Redesigning an antibody Fv against a four-helix bundle protein from Endozoicomonas

The target is a four-helix bundle protein from Endozoicomonas, possibly one domain of it: MSNYKDLLVWQMSIELVKDIYRLIPKLPDSERYNLSDQMKRSAVSVPSNIAECAGRGSNKDYLRFLYIARGSLRELETQLIIIGELEFYKPVALLEKVNTLSKMLAGLVNAIKYAA

The starting Fv, numbered sequentially along each chain: VH: DVQLQESGPSLVKPSQTLSLTCSVTGDSITNLYWSWIRKFPGNRLEYMGYVSSSGSTYYNPSLKSRISITRDTSKNQYYLDLNSVTTEDTATYYCANLQDGYWGQGTLVTVSA VL: DIVLTQSPATLSVTPGNSVSLSCRASQSVDRFLHWYQQKSHESPRLLIKYASELASGIPSRFSGSGSGTDFTLSINSVETEDFGMYFCQQNWKILSTFGGGTKLEIK

Here is the predicted structure of the unmutated complex.
Amino acid sequence: MSNYKDLLVWQMSIELVKDIYRLIPKLPDSERYNLSDQMKRSAVSVPSNIAECAGRGSNKDYLRFLYIARGSLRELETQLIIIGELEFYKPVALLEKVNTLSKMLAGLVNAIKYAA
Amino acid sequence: DVQLQESGPSLVKPSQTLSLTCSVTGDSITNLYWSWIRKFPGNRLEYMGYVSSSGSTYYNPSLKSRISITRDTSKNQYYLDLNSVTTEDTATYYCANLQDGYWGQGTLVTVSA
Amino acid sequence: DIVLTQSPATLSVTPGNSVSLSCRASQSVDRFLHWYQQKSHESPRLLIKYASELASGIPSRFSGSGSGTDFTLSINSVETEDFGMYFCQQNWKILSTFGGGTKLEIK
């Protein structure tokens, strides 16, 4: 896993960060600081932790960072659901992107767990 | 439903640029990844590259700096330019959205003197 | 590059019988292996996505299984319309790759 930039999951996670940063100005001003900060942190954490995997020498450490990435993605998913429920933005396209990333992260976790 | 249609010349001379257009209906090209794929004589498929929802591109390293994929969001079209073609670039070219499995009909481009 | 090796290259079958087609990846692609059908002079048609998920509008006689490196497309009770080429495709990495294909033909 030394070249994480070759993984589609990493590339798609970068695109998700771009999408989140483009979403922020569309939220009500009163929610920009709280919800925006949380969403930015969650979004950036995904590719950051995938990249940390590449810097590690063991599968155990690699899995630890993948679990952090997965948790961050679940957190972002919840935040997107919240903005939809509050009617601040309709997040359907972003939620589909998050779902695809979730499947890819699960695949990466499984590949590491069951690599002999 | 999403539909993709390739258009462009069917014959290109060696050393020229192969230019194709993909017209997309039923979805915005700002929503997904939009790809070019080619099928050589003998049925080998080669992934050429994509343009992403944000307009970022990826190109197959085997095509190096010969390939350019661009888009025009106002026309809902994206484009392939392949420079300095040779007879080895003769293939059927497809535009596609691989995430959902939508492909155009394909267009045969022959590179011949 | 992730190499996808399909076998057999050609598979002859009498309609009504069942068949299985193999795709083996040179490294794990988890479940990011998809199956296409392509008939002469047609575009590829997505049959199975994510190893086992039936694509919309595809008859239930098609099924997929496997994960990691070994994948199987199964066709239960082949019909005359099923003859043609079958390709596997991975999009686990940015550089997507395709198998060489299996030709399904009438016996």

All structures and binding outcomes here are computational predictions, and none has been measured.

When heavy-chain S54->R and S56->N are applied to the starting design, binding is predicted to weaken. The serines hydrogen-bond to target E15 and K18, respectively, while their replacements cannot be placed reliably. Losing those bonds may be the cost, but without a dependable structure this is conjecture.

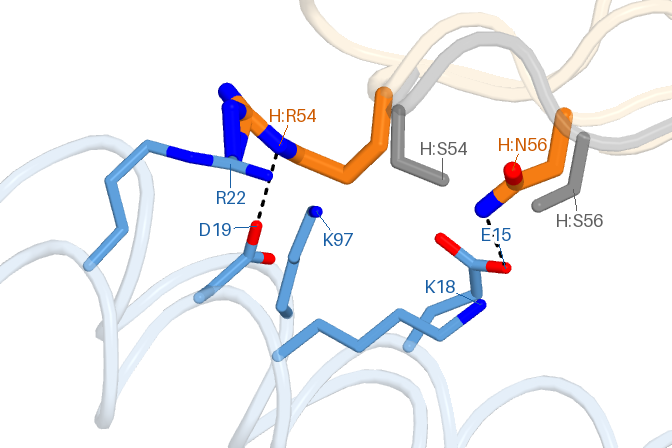
Heavy-chain S54->R and S56->N near target E15 and K18, with old side chains in gray, new ones in orange and target residues in blue. Each close-up shows one of several predicted models, with close polar atoms joined by dashes; a bond that most other predictions lack is treated as absent in the text.

Light-chain F32->Y seems inconsequential for predicted binding. The added hydroxyl bonds to the backbone of target M104, and the ring keeps its contact with M104 while trading K103 for L108. A hydroxyl must shed water to make such a bond, which may cancel the gain. The starting design remains the incumbent, the best so far.

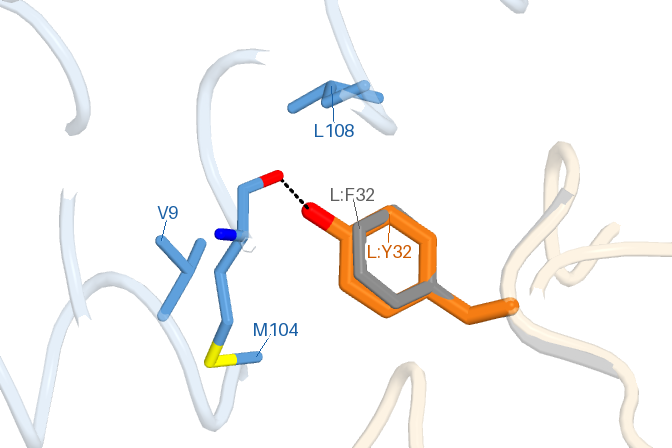
Light-chain F32->Y beside target M104 and L108, with the old binder laid onto the new pose.

Computationally, the variant carrying light-chain D30->L binds comparably to the incumbent. Aspartate rests against target G107, whereas leucine reaches L108 and A111, and light-chain W92 picks up target M1. Leucine suits these nonpolar neighbors, but with no net benefit it is not kept.

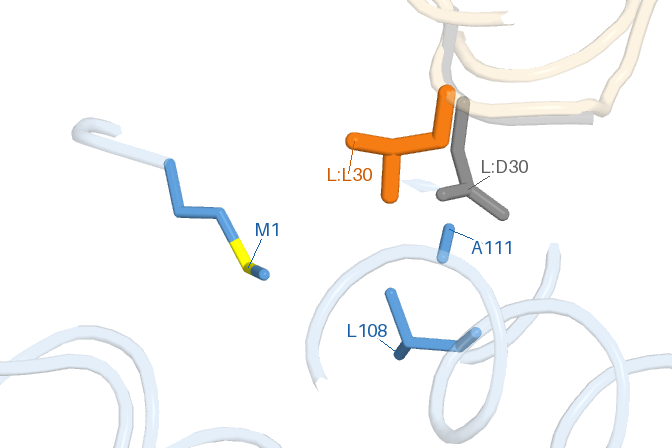
Light-chain D30->L beside target L108 and A111, with the old binder laid onto the new pose.

With light-chain I94->R, predicted binding strengthens. Arginine preserves isoleucine's backbone hydrogen bond to target D6 and its contacts with D6 and Q11. It gives up L7, but adds a salt bridge to D6 and a hydrogen bond to the backbone of K5. A long, positive side chain plausibly suits this acidic spot. Light-chain F32 and Y50 also gain contacts with target G107 and K103, respectively, and this variant becomes the incumbent.

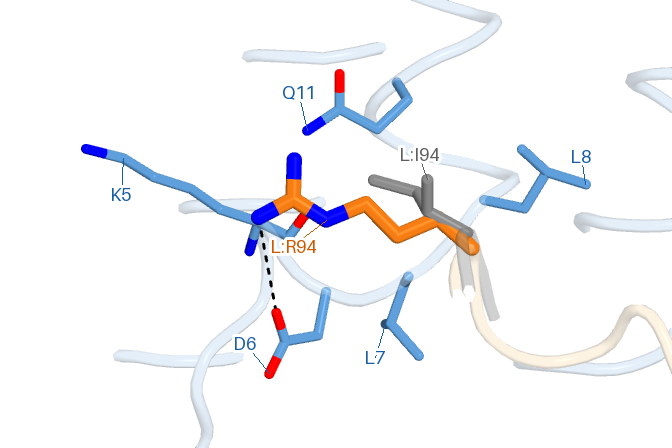
Light-chain I94->R among target K5, D6, L7 and Q11.

The pairing of heavy-chain Y33->F and D100->Y appears favorable to modelled binding. Phenylalanine lies against target M12 and E15 just as tyrosine does, and the new Y100 only grazes target E96, where aspartate has no consistent contact. These contacts do little to explain the gain, though removing a negative charge near E96 could help. Both substitutions are carried forward.

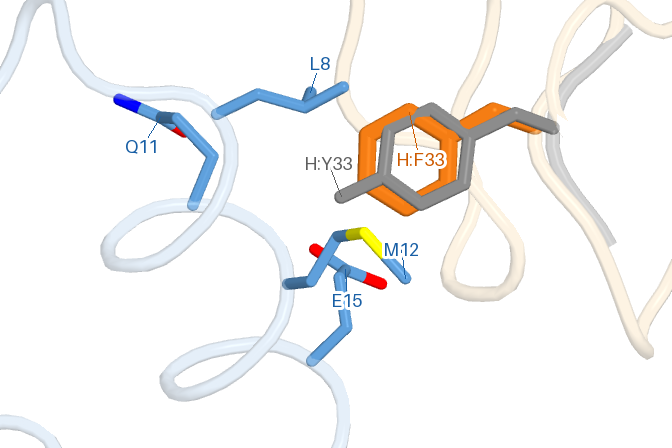
Heavy-chain Y33->F beside target M12 and E15.

The variant combining heavy-chain F33->Y with light-chain D30->Q, N91->P and R94->Y is computed to bind far worse than the incumbent. Y94 keeps the backbone bond to target D6 but loses the salt bridge and the bond to K5. P91 only brushes target L8, which asparagine sits firmly against, Y33 loses E15, and Q30 shifts from G107 to A111. A new bond from heavy-chain S53 to target K97 does not compensate. Losing the arginine is a likely contributor, though its share cannot be separated.

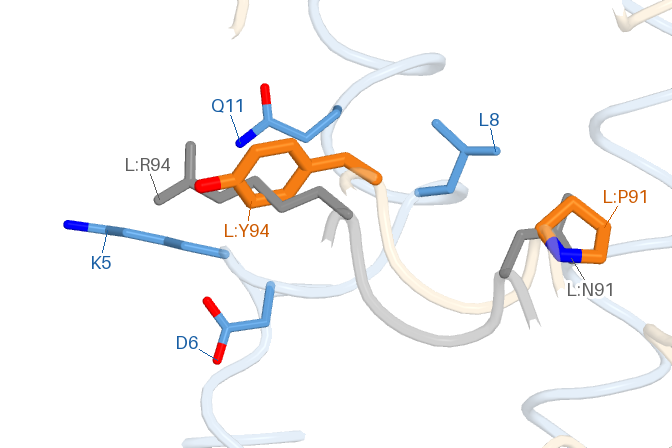
Light-chain R94->Y and N91->P near target K5, D6 and L8.

When heavy-chain Y50->I, S52->T, S53->A and S54->V are applied, predicted binding weakens sharply. Threonine retains the hydrogen bond to target E15, but A53 loses its bond to E15, and V54 replaces bonds to E15 and K18 with simple contact against K18 and R22. I50 loses a faint touch on target Q11, and light-chain R94 loses its salt bridge. Nonpolar groups in CDR-H2 probably leave this charged face short of partners.

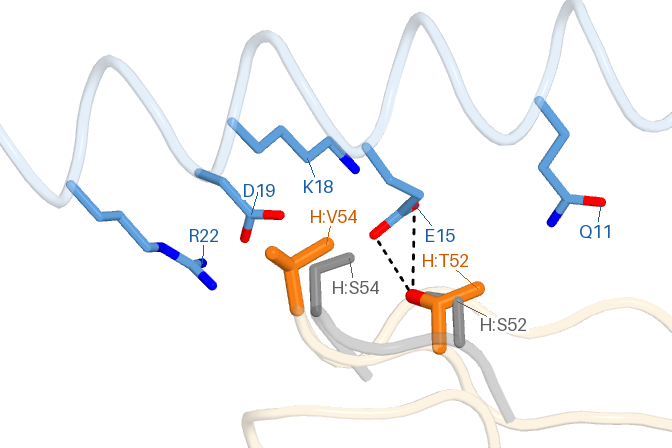
Heavy-chain S54->V and S52->T near target E15, K18 and R22.

Heavy-chain L32->K and S53->D, together with light-chain D30->A, appear favorable to predicted binding. K32 forms a salt bridge with target E96, where leucine makes no lasting contact. D53 exchanges serine's bond to E15 for a salt bridge with K97, despite lying near the target's acidic E15 and D19. A30 leaves G107 and skims L108 and A111. The new charge pairs may outweigh the repulsion and the lost bond from heavy-chain N31 to K97. All three substitutions enter the incumbent.

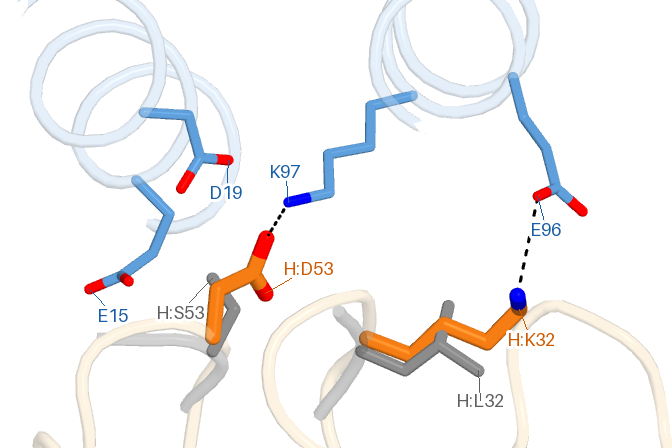
Heavy-chain S53->D and L32->K near target E15, D19, E96 and K97.

Computationally, the variant carrying light-chain W92->Y binds better than the incumbent and replaces it. Either ring sits against target L7 and L108, with a backbone hydrogen bond to L8. The visible gain lies elsewhere, as light-chain R31 meets target N110. The smaller ring may let the neighboring loop settle closer, but its own contacts do not explain the result.

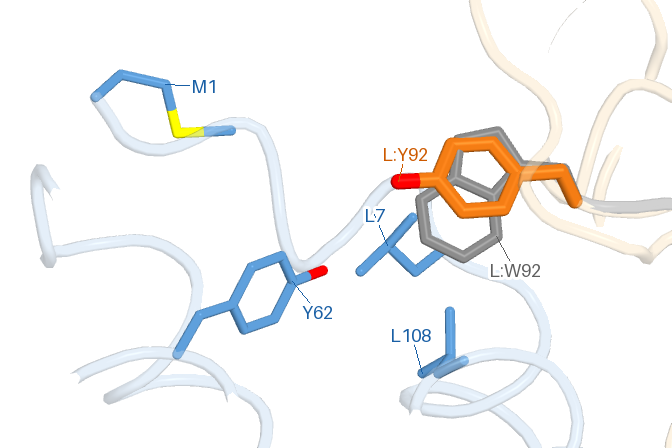
Light-chain W92->Y beside target L7 and L108.

With heavy-chain N31->E, D53->N and S54->G plus light-chain N91->D, binding is expected to weaken. The salt bridge to target K97 passes from position 53 to E31, and N53 bonds to D19. Glycine keeps the backbone bond to E15 but has no hydroxyl for E15 and K18, while D91 puts a charge against the nonpolar target L8. Either could be costly, as could the loss of contacts with target T100 and N110.

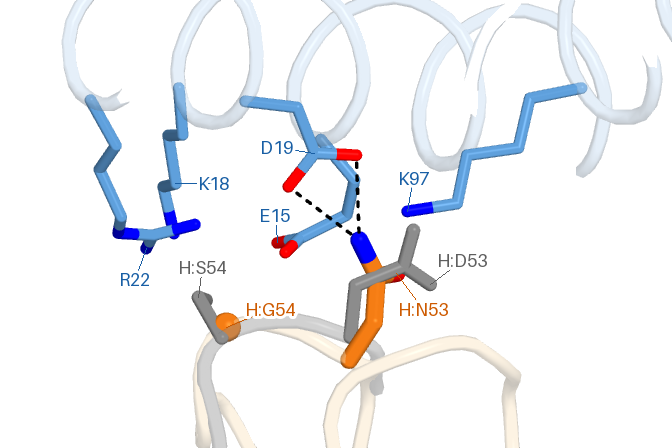
Heavy-chain D53->N and S54->G near target E15, K18, D19 and K97.

Heavy-chain Y100->N seems to make little difference to modelled binding. In the incumbent, tyrosine now hydrogen-bonds to target E96 and T100, whereas asparagine hardly reaches E96. Those bonds look useful but apparently contribute little, perhaps because water can substitute for them. Tyrosine stays.

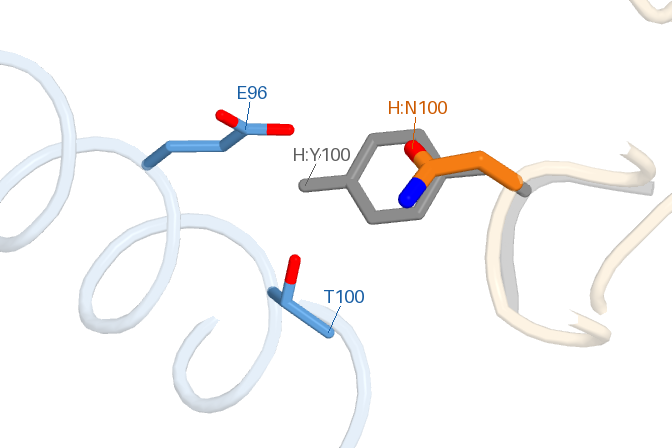
Heavy-chain Y100->N beside target E96 and T100.

The variant carrying heavy-chain N31->V and S54->T with light-chain Y50->K is computed to bind less well than the incumbent. Valine firms up a faint contact with target A93. Threonine still bonds to E15, but only presses against K18, losing serine's hydrogen bond there. K50 abandons the ring's contacts with target K103 and M104, plausibly because lysine is a poor partner for another lysine and a methionine.

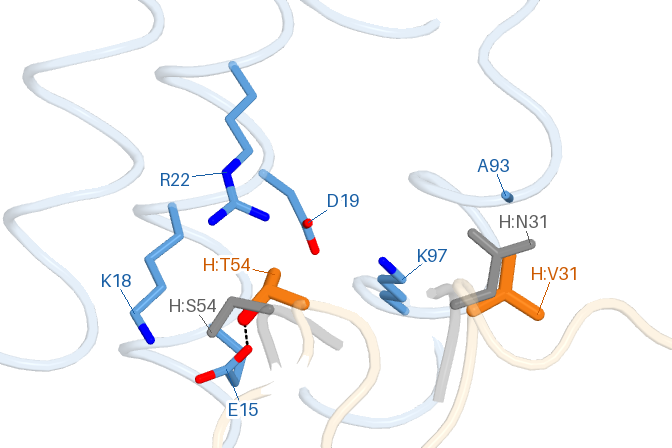
Heavy-chain S54->T and N31->V near target E15, K18 and A93.

When heavy-chain F33->N, Y50->G, S56->M and Y100->H are applied, predicted binding falls steeply. F33 spans target L8, Q11, M12 and E15, while asparagine scarcely reaches M12. Glycine removes light contacts with L8 and Q11, methionine loses the bond to K18, and histidine loses hold of E96 and T100. Since Y100->N is tolerated, the likelier causes are the stripped aromatic cover at positions 33 and 50 and the missing S56 hydroxyl.

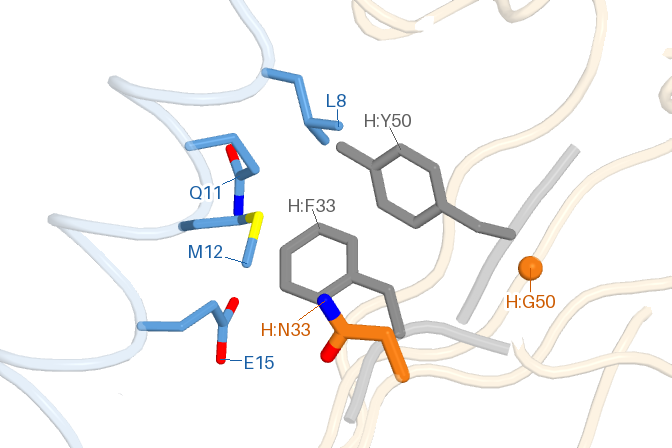
Heavy-chain F33->N and Y50->G near target L8, Q11 and M12.

Heavy-chain Q99->E with light-chain F32->S, N91->L and S96->M appears favorable to predicted binding. E99 keeps glutamine's contacts with target M12 and T100, while S32 loses L108 and nearly lets go of M104. L91 replaces a polar contact with target L8, and M96 reaches L8 where serine does not. A more nonpolar seat for that leucine is a plausible benefit, as is a new bond from light-chain S67 to target N110. No substitution can be credited alone, and all four join the incumbent.

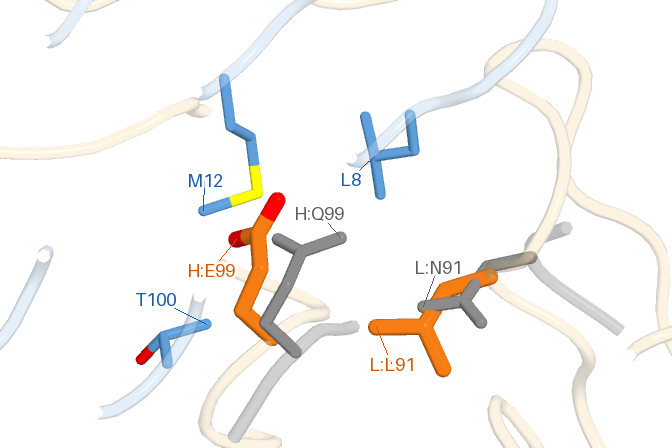
Heavy-chain Q99->E and light-chain N91->L near target L8, M12 and T100.

Computationally, the variant with heavy-chain N31->Y, S52->K and S54->R and light-chain R94->W binds far worse than the incumbent. Y31 loses target A93. K52 gains a salt bridge to E15 but approaches the positive K18, and R54 gives up the bonds to E15 and K18 while nearing the positive R22. Heavy-chain D53 switches its salt bridge from target K97 to R22. W94 loses the D6 salt bridge, the K5 bond and the Q11 contact. Both polar patches appear to suffer.

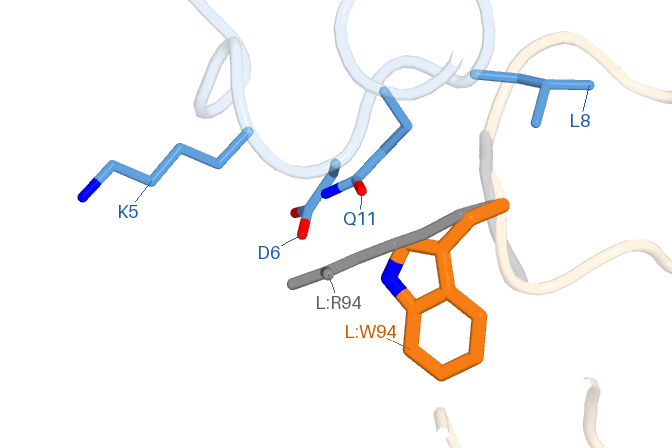
Light-chain R94->W among target K5, D6 and Q11.

With light-chain L91->F, predicted binding should remain about the same. The ring keeps target L8 and adds M104, but light-chain Y50 loses M104, so contact seems merely redistributed. Leucine is retained.

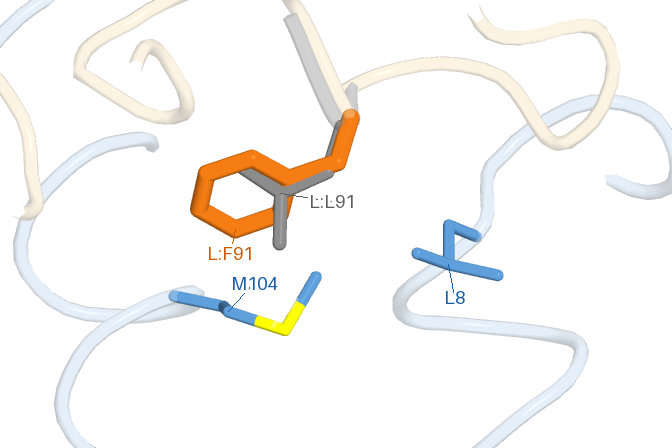
Light-chain L91->F beside target L8 and M104.

Light-chain A30->Q with R94->E seems unfavorable to modelled binding. Glutamine adds target A111 to the L108 contact. Glutamate keeps the backbone bond to D6, but loses the K5 bond and turns the salt bridge into a meeting of like charges. Light-chain S67 and Y92 also lose target N110 and L108, respectively. The charge reversal is the likelier cause, consistent with the other substitutions at position 94.

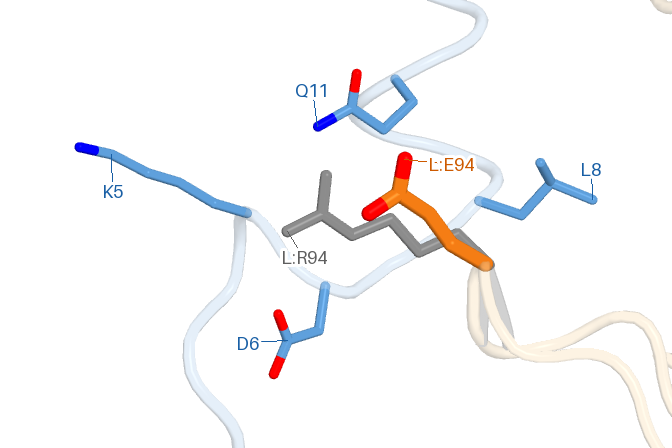
Light-chain R94->E near target K5 and D6.

The best design overall is the remaining incumbent, which has a confidently modelled interface and is predicted to bind far better than the start. It carries heavy-chain L32->K, Y33->F, S53->D, Q99->E and D100->Y, and light-chain D30->A, F32->S, N91->L, W92->Y, I94->R and S96->M.

Its sequence is: VH: DVQLQESGPSLVKPSQTLSLTCSVTGDSITNKFWSWIRKFPGNRLEYMGYVSDSGSTYYNPSLKSRISITRDTSKNQYYLDLNSVTTEDTATYYCANLEYGYWGQGTLVTVSA VL: DIVLTQSPATLSVTPGNSVSLSCRASQSVARSLHWYQQKSHESPRLLIKYASELASGIPSRFSGSGSGTDFTLSINSVETEDFGMYFCQQLYKRLMTFGGGTKLEIK

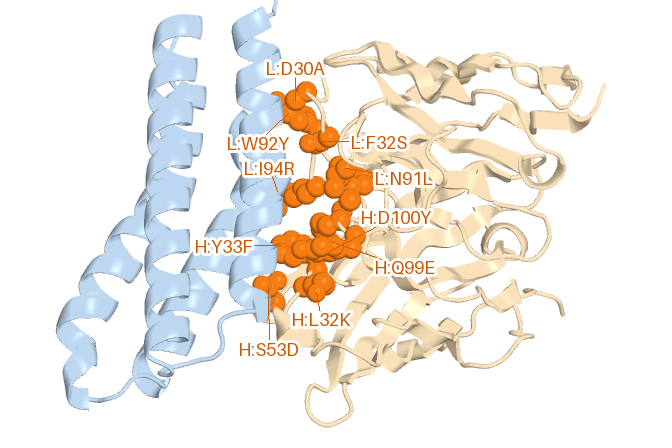
The final complex, with the target in pale blue, the binder in pale orange and side chains that differ from the start as orange spheres.

Against this target, the predictions favor nonpolar cover around target L7, L8, M12 and L108, supplied by heavy-chain F33 and light-chain L91 (or F91), Y92 and M96. They favor light-chain R94 opposite target D6, and backbone bonds from light-chain positions 92 and 94 to target L8 and D6. Of these side chains, R94 and Y92 each improve predicted binding alone.

With support only from combined substitutions, the predictions also favor small hydroxyl side chains at heavy-chain 52, 54 and 56 facing target E15 and K18, and heavy-chain K32 and D53 pairing with target E96 and K97. Light-chain 30 and 32 and heavy-chain 100 look more forgiving. The changes to avoid are those that recur or stand out in variants predicted to be weaker: replacing light-chain R94 or heavy-chain S54, crowding positive charge against target K18 and R22, and removing the rings at heavy-chain 33 or at position 50 of either chain.